# Nanobody substitutions at a surface loop of a 3'-5' exonuclease

A tryptophan, flanked by a glycine and an isoleucine, marks the loop that this nanobody (VHH) is modelled against. The target is a 3'-5' exonuclease from Pseudomonadota. Each effect described here rests on how a modelled complex scores, so structures and outcomes alike are computed, not measured.

Target sequence: MNIIVLDTETQGFPLYKEPSEDPRQPHIVELAALLYDDATGELVEQLHAIVRPDGWIIPDDVAEIHGITTERAMDEGRPEAEVLAEFLALHARCSLRVAHNEDFDQRIVRIAIKRLGEGATQEERDAIADAFKSAPKYCTMKTDAKARGVKWPKLVEAYKHHTGRELEGAHSALFDARACAEVYFAMNPIAAVA

Starting nanobody: EVQLVESGGGLVQAGGSLRLFCAASGFISSNNIGAWLRQAPGKRREWVALIDSQGLTSYADSVKDRFTISRDNAKNTVSLQMNSLKPEDTAIYFCARYLRDGDELWGQGTQVTVSS

Here is the predicted structure of the unmutated complex.
């Protein structure tokens, strides 16, 4: 069976009190999705993309955190609809979606689904978003917190606890998705039997 | 075909101010990114300021707190207020609009020269 490990960098936090289709909702800036065989721990396929801004910019303070400026995203990014379509195709091949703070990344993806292009009716977009929401999921943050009786740990904290190593490096979506995958497999060890 | 036209460039003393204007010759949907870029002699073109469709702005470090980008969607204009000008600000300034689906509009550029 395959699992997918997801991480996103974004324009900002969701407007939690507003509908996902509110035009003020944040955009995905970077998406990383890692498809693993959960029996072997082998990476089967990955998606890593920067999203090209279309009428919006990335606030400077947000760019300082994740390293993706509007200029870089304009130069390197791909259309949002294209990245989303590739992600959903990859997600359809998994039996479990994994993220650190999965509610956040789930909401960000559902916001993006509501922006799907002219080929989808509102009813179709709602159905796709609802199916994504209801798909099997695993939050490393909440699972770790519950197992250890602690407050919701940051990825850095969970990584150090479960791997014994310091998480060093940039806060890219790809780097964080790889770290989240290591936490997941440390918490859910692969059986030693082939 | 819609064209962008810059105005307001010229010669100014160091410490002075200029205001650049960018007008479109025809209709452009308000859902675009307005931008000013500049190119000094012997250097690559660089971003100076950005403004999105909702008015959120971003500035290069070298101009932050001295330059202000603004837009008027009703008049379909983008402006750049340049204060406390330095000789290092001498360049050709370009107006650009980044449209939906990756389309771009560019002006021909306007010279700004800051004398000592």
């Amino acid at each position: 069976m395959n699992i997918i490990v997801l991480d996103t960098e974004t324009q900002g936090f969701p407007l939690y009190k507003e509908p996902s289709e509110d035009p003020r909702q944040p955009h995905i800036v970077e998406l990383a999705a890692l498809l693993y065989d959960d029996a072997t721990g082998e990476l089967v396929e990955q998606l890593h993309a920067i999203v090209r801004p279309d009428g919006w910019i990335i606030p400077d303070d947000v760019a300082e955190i994740h390293g993706i400026t509007t200029e870089r995203a304009m130069d390197e990014g791909r259309p949002e609809a294209e990245v989303l379509a590739e992600f959903l195709a990859l997600h359809a091949r998994c039996s479990l979606r994994v993220a650190h703070n999965e509610d956040f990344d789930q909401r960000i993806v559902r916001i993006a689904i509501k922006r799907l292009g002219e080929g989808a009716t509102q009813e179709e977009r709602d159905a796709i978003a609802d199916a994504f929401k209801s798909a099997p999921k695993y939050c490393t943050m909440k699972t770790d917190a519950k197992a250890r009786g602690v407050k919701w740990p940051k990825l850095v904290e969970a990584y150090k606890h479960h791997t014994g190593r310091e998480l060093e490096g940039a806060h890219s979506a790809l780097f964080d998705a790889r770290a989240c995958a290591e936490v997941y497999f440390a918490m859910n060890p692969i059986a030693a039997v082939a | 075909e819609v064209q962008l036209v810059e105005s307001g460039g010229g010669l100014v003393q160091a410490g002075g101010s200029l205001r650049l204007f960018c007008a479109a010759s025809g209709f452009i949907s308000s859902n675009n990114i307005g931008a000013w870029l500049r190119q000094a002699p012997g250097k690559r073109r660089e971003w100076v300021a950005l403004i999105d469709s909702q008015g959120l702005t971003s500035y290069a470090d070298s101009v932050k707190d001295r330059f202000t980008i603004s837009r008027d969607n009703a008049k379909n204009t983008v402006s750049l207020q340049m204060n406390s000008l330095k000789p290092e600000d001498t360049a050709i300034y370009f107006c650009a609009r980044y449209l939906r689906d990756g389309d771009e509009l560019w002006g021909q550029g306007t010279q700004v020269t800051v004398s000592s």

Numbering is sequential along each chain and follows no antibody scheme. The tryptophan is target W56, in a loop running from R52 to P59, and helical D60, T70, E71 and M74 extend the site.

In the starting model, binder I33 rests on target G55, W56, I57 and M74, while binder D52 and S53 hydrogen-bond to the loop backbone. Binder W47, L50 and Y98 meet target E71, T70 and M74, respectively. Each variant carries one substitution in the binder and is compared with the incumbent, the best design up to that point.

## L56D

L56D in CDR2 scores far below the starting design. The leucine lies against target I57 and P59, whereas the aspartate variant yields no reliable pose. A charged group is probably costly to bury against these two nonpolar side chains.

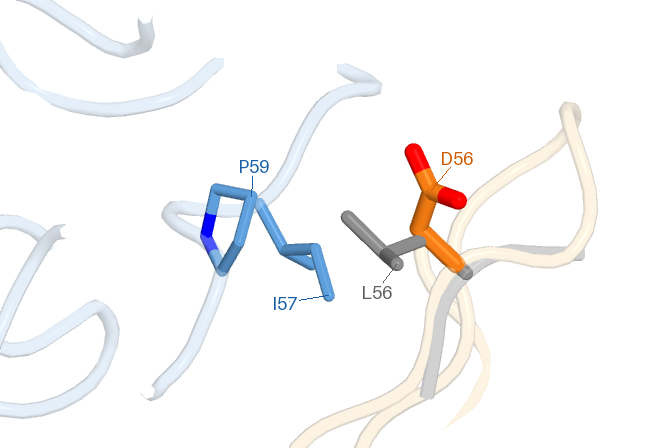
Binder L56D beside target I57 and P59, with the old side chain in gray, the new one in orange and target residues in blue. Dashes in these pictures mark polar contacts in a single prediction; the text goes by what most predictions agree on, which may be fewer bonds.

## R100H

Predicted affinity rises with R100H in CDR3, and this variant becomes the incumbent. The arginine only grazes target D54, but the histidine both packs against it and forms a hydrogen bond. Binder W47 also gains contact with target M74. A compact polar ring seems to reach the carboxylate better than a long, flexible side chain does, despite arginine's complementary charge.

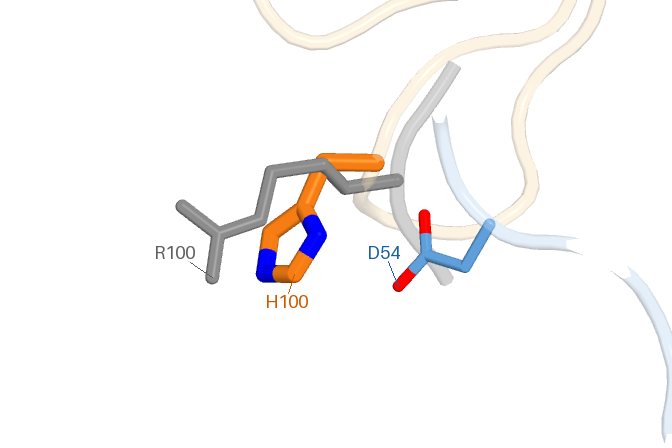
Binder R100H with target D54.

## S53T

S53T in CDR2 scores level with the incumbent and is not kept. Serine and threonine make the same hydrogen bonds to the backbone of target G55, including one from their own main chain. Both offer a hydroxyl, and the extra methyl appears to matter little.

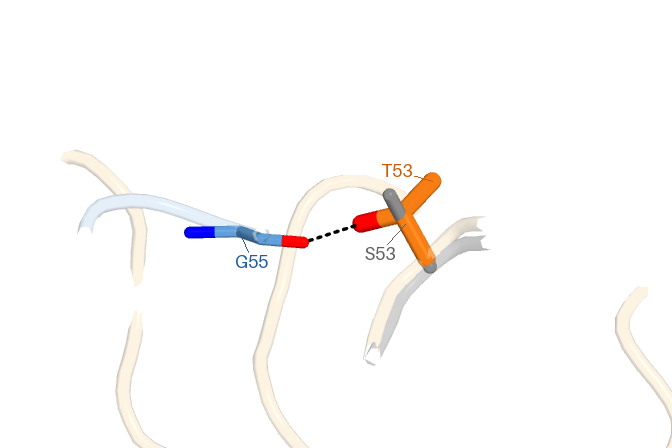
Binder S53T with target G55.

## S58D

With S58D in CDR2, predicted affinity falls sharply. The serine hydrogen-bonds to target D60, and the variant cannot be placed with confidence. Aspartate would set one carboxylate against another, making repulsion the likely cause.

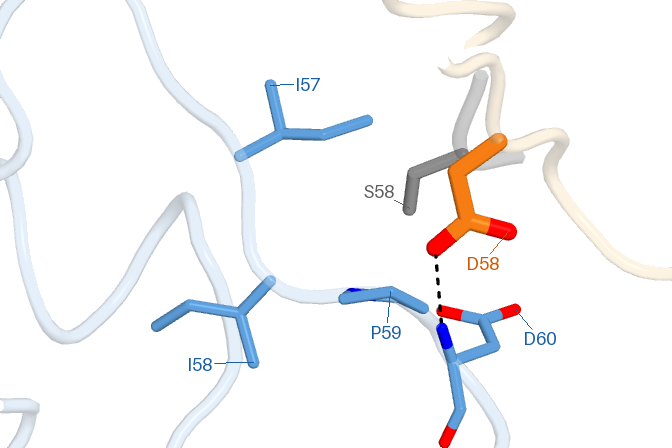
Binder S58D near target I57, I58, P59 and D60.

## I33T

The CDR1 substitution I33T scores well below the incumbent, by a large margin. In the incumbent, the isoleucine covers target P53, G55, W56 and I57; with threonine, no dependable pose emerges. Threonine keeps the branched shape but is smaller and polar, so it plausibly leaves this central patch underfilled.

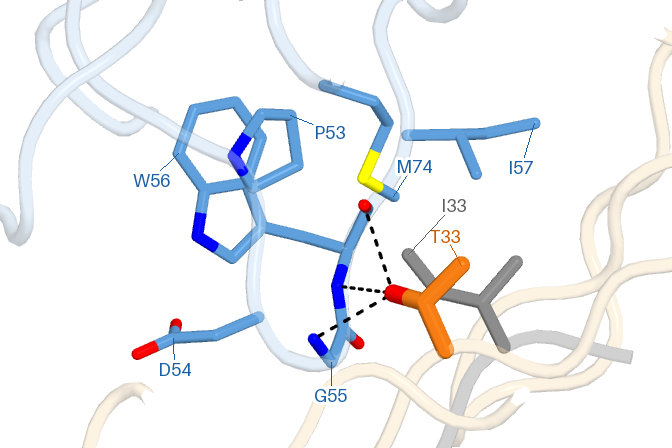
Binder I33T facing target P53, D54, G55, W56, I57 and M74.

## L56F

Predicted affinity falls when L56F is introduced into CDR2. Leucine contacts both target I57 and P59, while phenylalanine keeps only I57. Hydrophobicity alone appears insufficient here, since the flat ring does not reproduce the fit of the branched side chain.

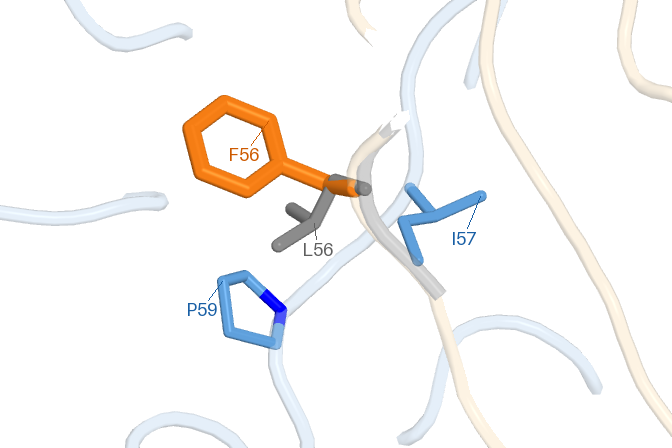
Binder L56F beside target I57 and P59.

## N31Q

N31Q in CDR1 leaves predicted affinity essentially unchanged, and the incumbent stands. Either amide merely brushes target D54 and G55, so the added length gains nothing locally. A hydrogen bond appears between binder W47 and target E71, without evident benefit.

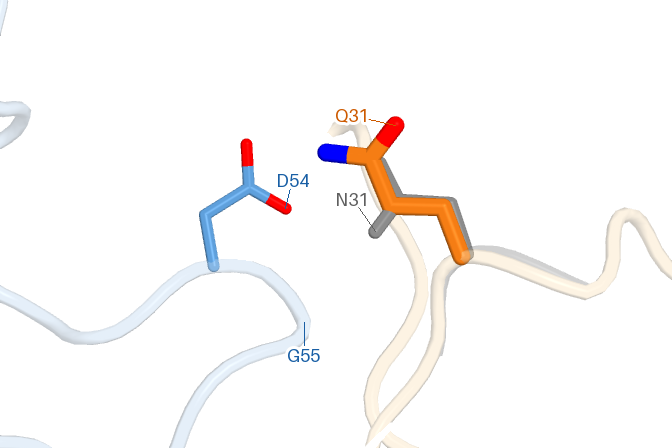
Binder N31Q with target D54 and G55.

## E104W

E104W in CDR3 scores far above the incumbent and replaces it, so later variants carry both H100 and W104. The glutamate has no persistent contact with the target, whereas the tryptophan packs against target M74. Elsewhere, binder N31 gains a hydrogen bond to target D54, and binder Y98 comes to rest on target R52.

Methionine's flexible, polarizable side chain is a good partner for an indole ring. The gain may combine this packing, the new contacts nearby and the removal of a negative charge near an acidic site, though the variant does not separate these effects.

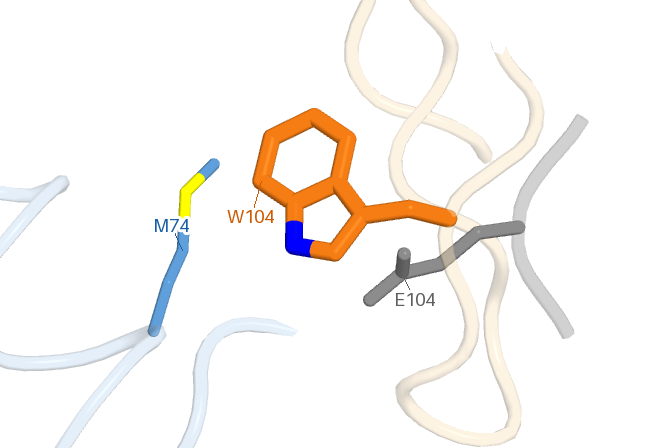
Binder E104W with target M74.

## I33W

Predicted affinity falls steeply with I33W in CDR1. The isoleucine here touches target G55, W56, I57 and M74, and the tryptophan variant has no credible pose. The indole is probably too bulky for a space so close to the loop backbone. Together with I33T, this suggests a need for a nonpolar side chain of intermediate size.

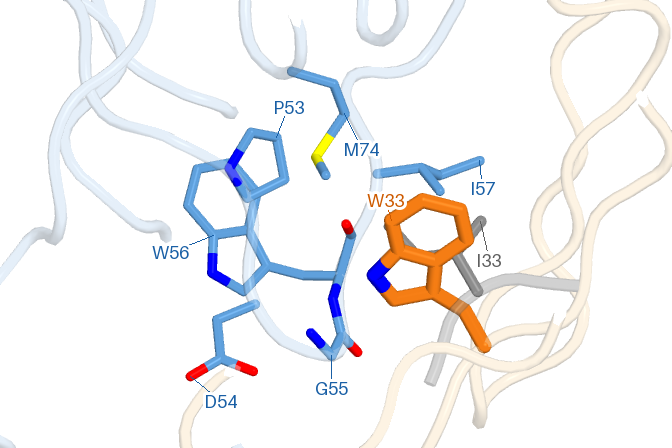
Binder I33W facing target P53, D54, G55, W56, I57 and M74.

## S58G

S58G in CDR2 scores about the same as the incumbent, which is retained. Glycine gives up the hydrogen bond to target D60 and has only glancing contact with it and with target I57. The bond thus seems dispensable, supporting the inference that S58D suffers from its added charge rather than from the missing hydroxyl.

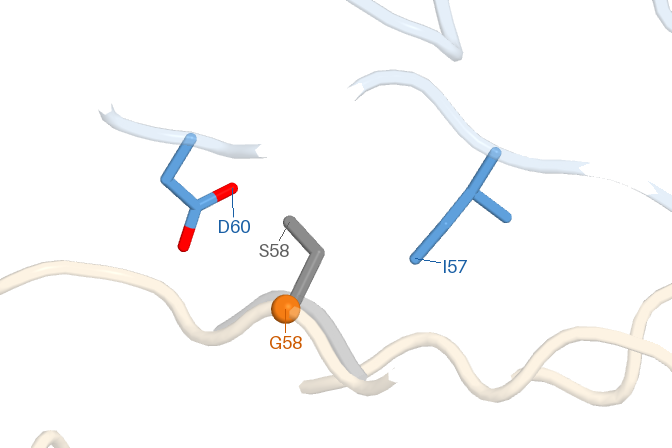
Binder S58G near target I57 and D60.

## L56Y

L56Y in CDR2 brings a large fall in predicted affinity. Like phenylalanine, tyrosine stays against target I57 but loses target P59. Its hydroxyl may add a steric or desolvation cost, although the contacts do not explain the larger drop, and the two rings are compared with different incumbents.

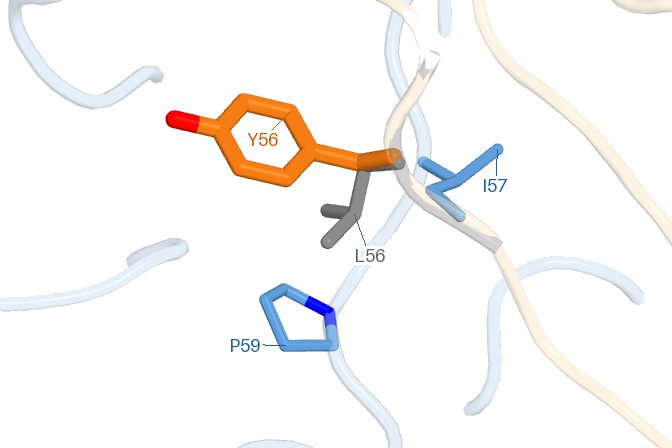
Binder L56Y beside target I57 and P59.

## L56G

The L56G variant in CDR2 scores below the incumbent. Glycine loses target P59 and scarcely reaches target I57, and the hydrogen bond from binder D52 to the I57 backbone also disappears. Leucine may therefore steady neighbouring contacts as well as supply its own. None of the four replacements shows its packing on both residues.

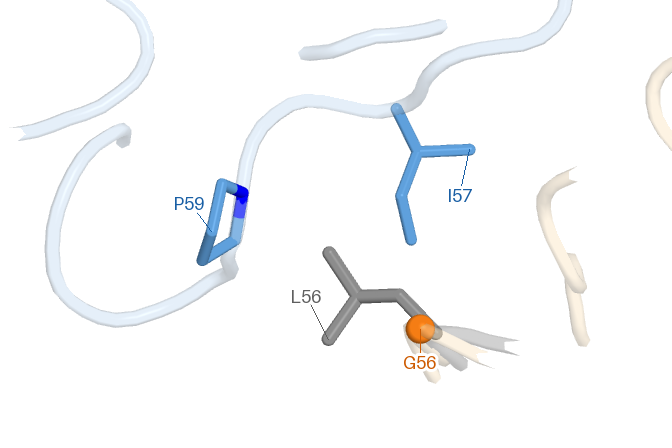
Binder L56G beside target I57 and P59.

## Y59F

Predicted affinity holds steady with Y59F, at the edge of CDR2, and the substitution is not carried forward. Tyrosine makes only slight contact with target D60, while the phenylalanine variant forms a backbone hydrogen bond to it. That bond does not involve the ring, and neither it nor the lost hydroxyl appears to count for much.

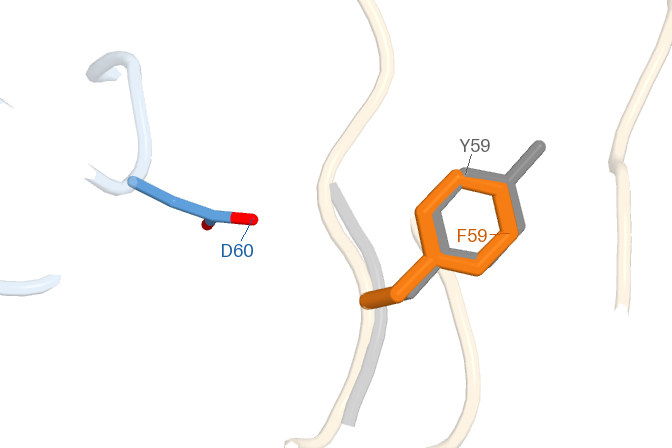
Binder Y59F with target D60.

## L50K

L50K in CDR2 scores below the incumbent. The leucine sits against target T70, but the lysine variant adopts a different pose, in which the new side chain meets target M1. A long, charged residue may fit poorly against T70. The M1 contact belongs to another arrangement and says little about the original site.

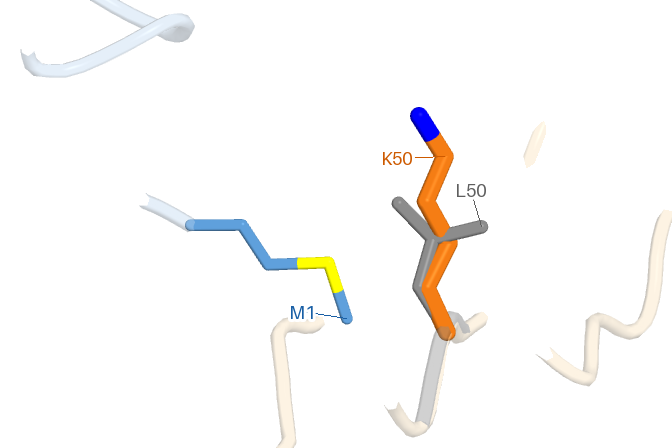
Binder L50K with target M1, the old binder laid onto the new pose.

## G102D

Predicted affinity falls with G102D in CDR3. Glycine hardly touches target R52, whereas aspartate packs against it and forms a salt bridge, so the contacts do not account for the loss. The loop may need glycine's flexibility, or the added charge may be unfavorable near target D54.

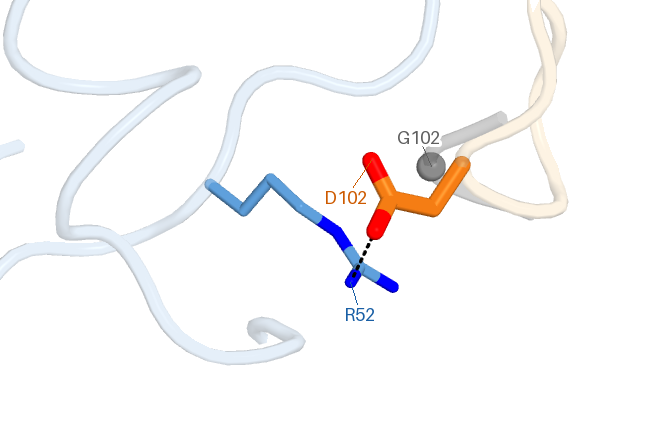
Binder G102D with target R52.

## T57R

T57R in CDR2 scores on a par with the incumbent and is not adopted. Threonine skims target I57, and arginine skims both I57 and target D60 without forming a salt bridge. The position seems too peripheral for its charge to help.

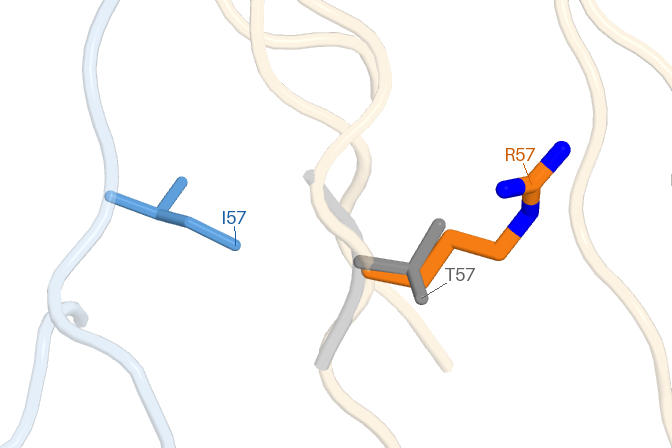
Binder T57R near target I57.

## The resulting design

The best design carries R100H and E104W and scores far above the start. Its modelled interface is of moderate confidence, and whether it really binds is unknown. Binder H100 still packs against target D54, but the hydrogen bond to that residue now comes from binder N31.

Final nanobody: EVQLVESGGGLVQAGGSLRLFCAASGFISSNNIGAWLRQAPGKRREWVALIDSQGLTSYADSVKDRFTISRDNAKNTVSLQMNSLKPEDTAIYFCARYLHDGDWLWGQGTQVTVSS

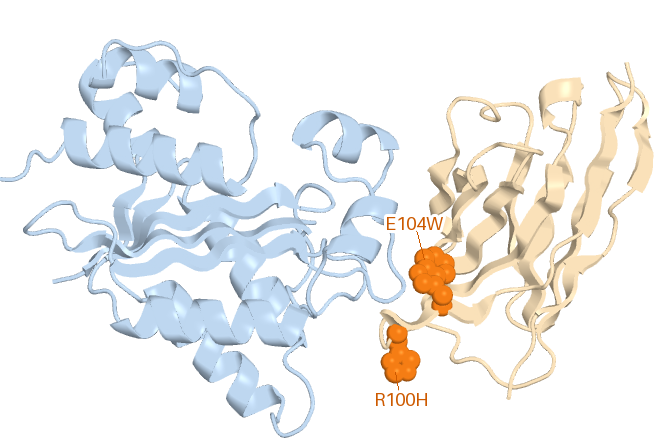
The whole final complex, with the target in pale blue, the binder in pale orange and the side chains that differ from the start as orange spheres.

## What this target wants from a binder

The predictions favor closely fitted, medium-sized aliphatic side chains along the target loop: binder I33 over G55, W56, I57 and M74, and binder L56 across I57 and P59. Binder L50 provides similar packing on target T70. In CDR3, they favor a large aromatic at 104 against target M74 and a compact polar ring at 100 beside target D54.

Binder D52 and S53 supply hydrogen bonds to the loop backbone, though D52 is never varied. Binder positions 31, 53, 57 and 59 tolerate the substitutions tried, and 58 accepts glycine.

The predictions argue against threonine or tryptophan at binder 33, an aromatic, glycine or aspartate at 56, and lysine at 50. Aspartate is also disfavored at 58, opposite target D60, and at 102, even though it pairs with target R52. On this surface, shape fit appears a better guide to predicted affinity than an extra hydrogen bond or salt bridge.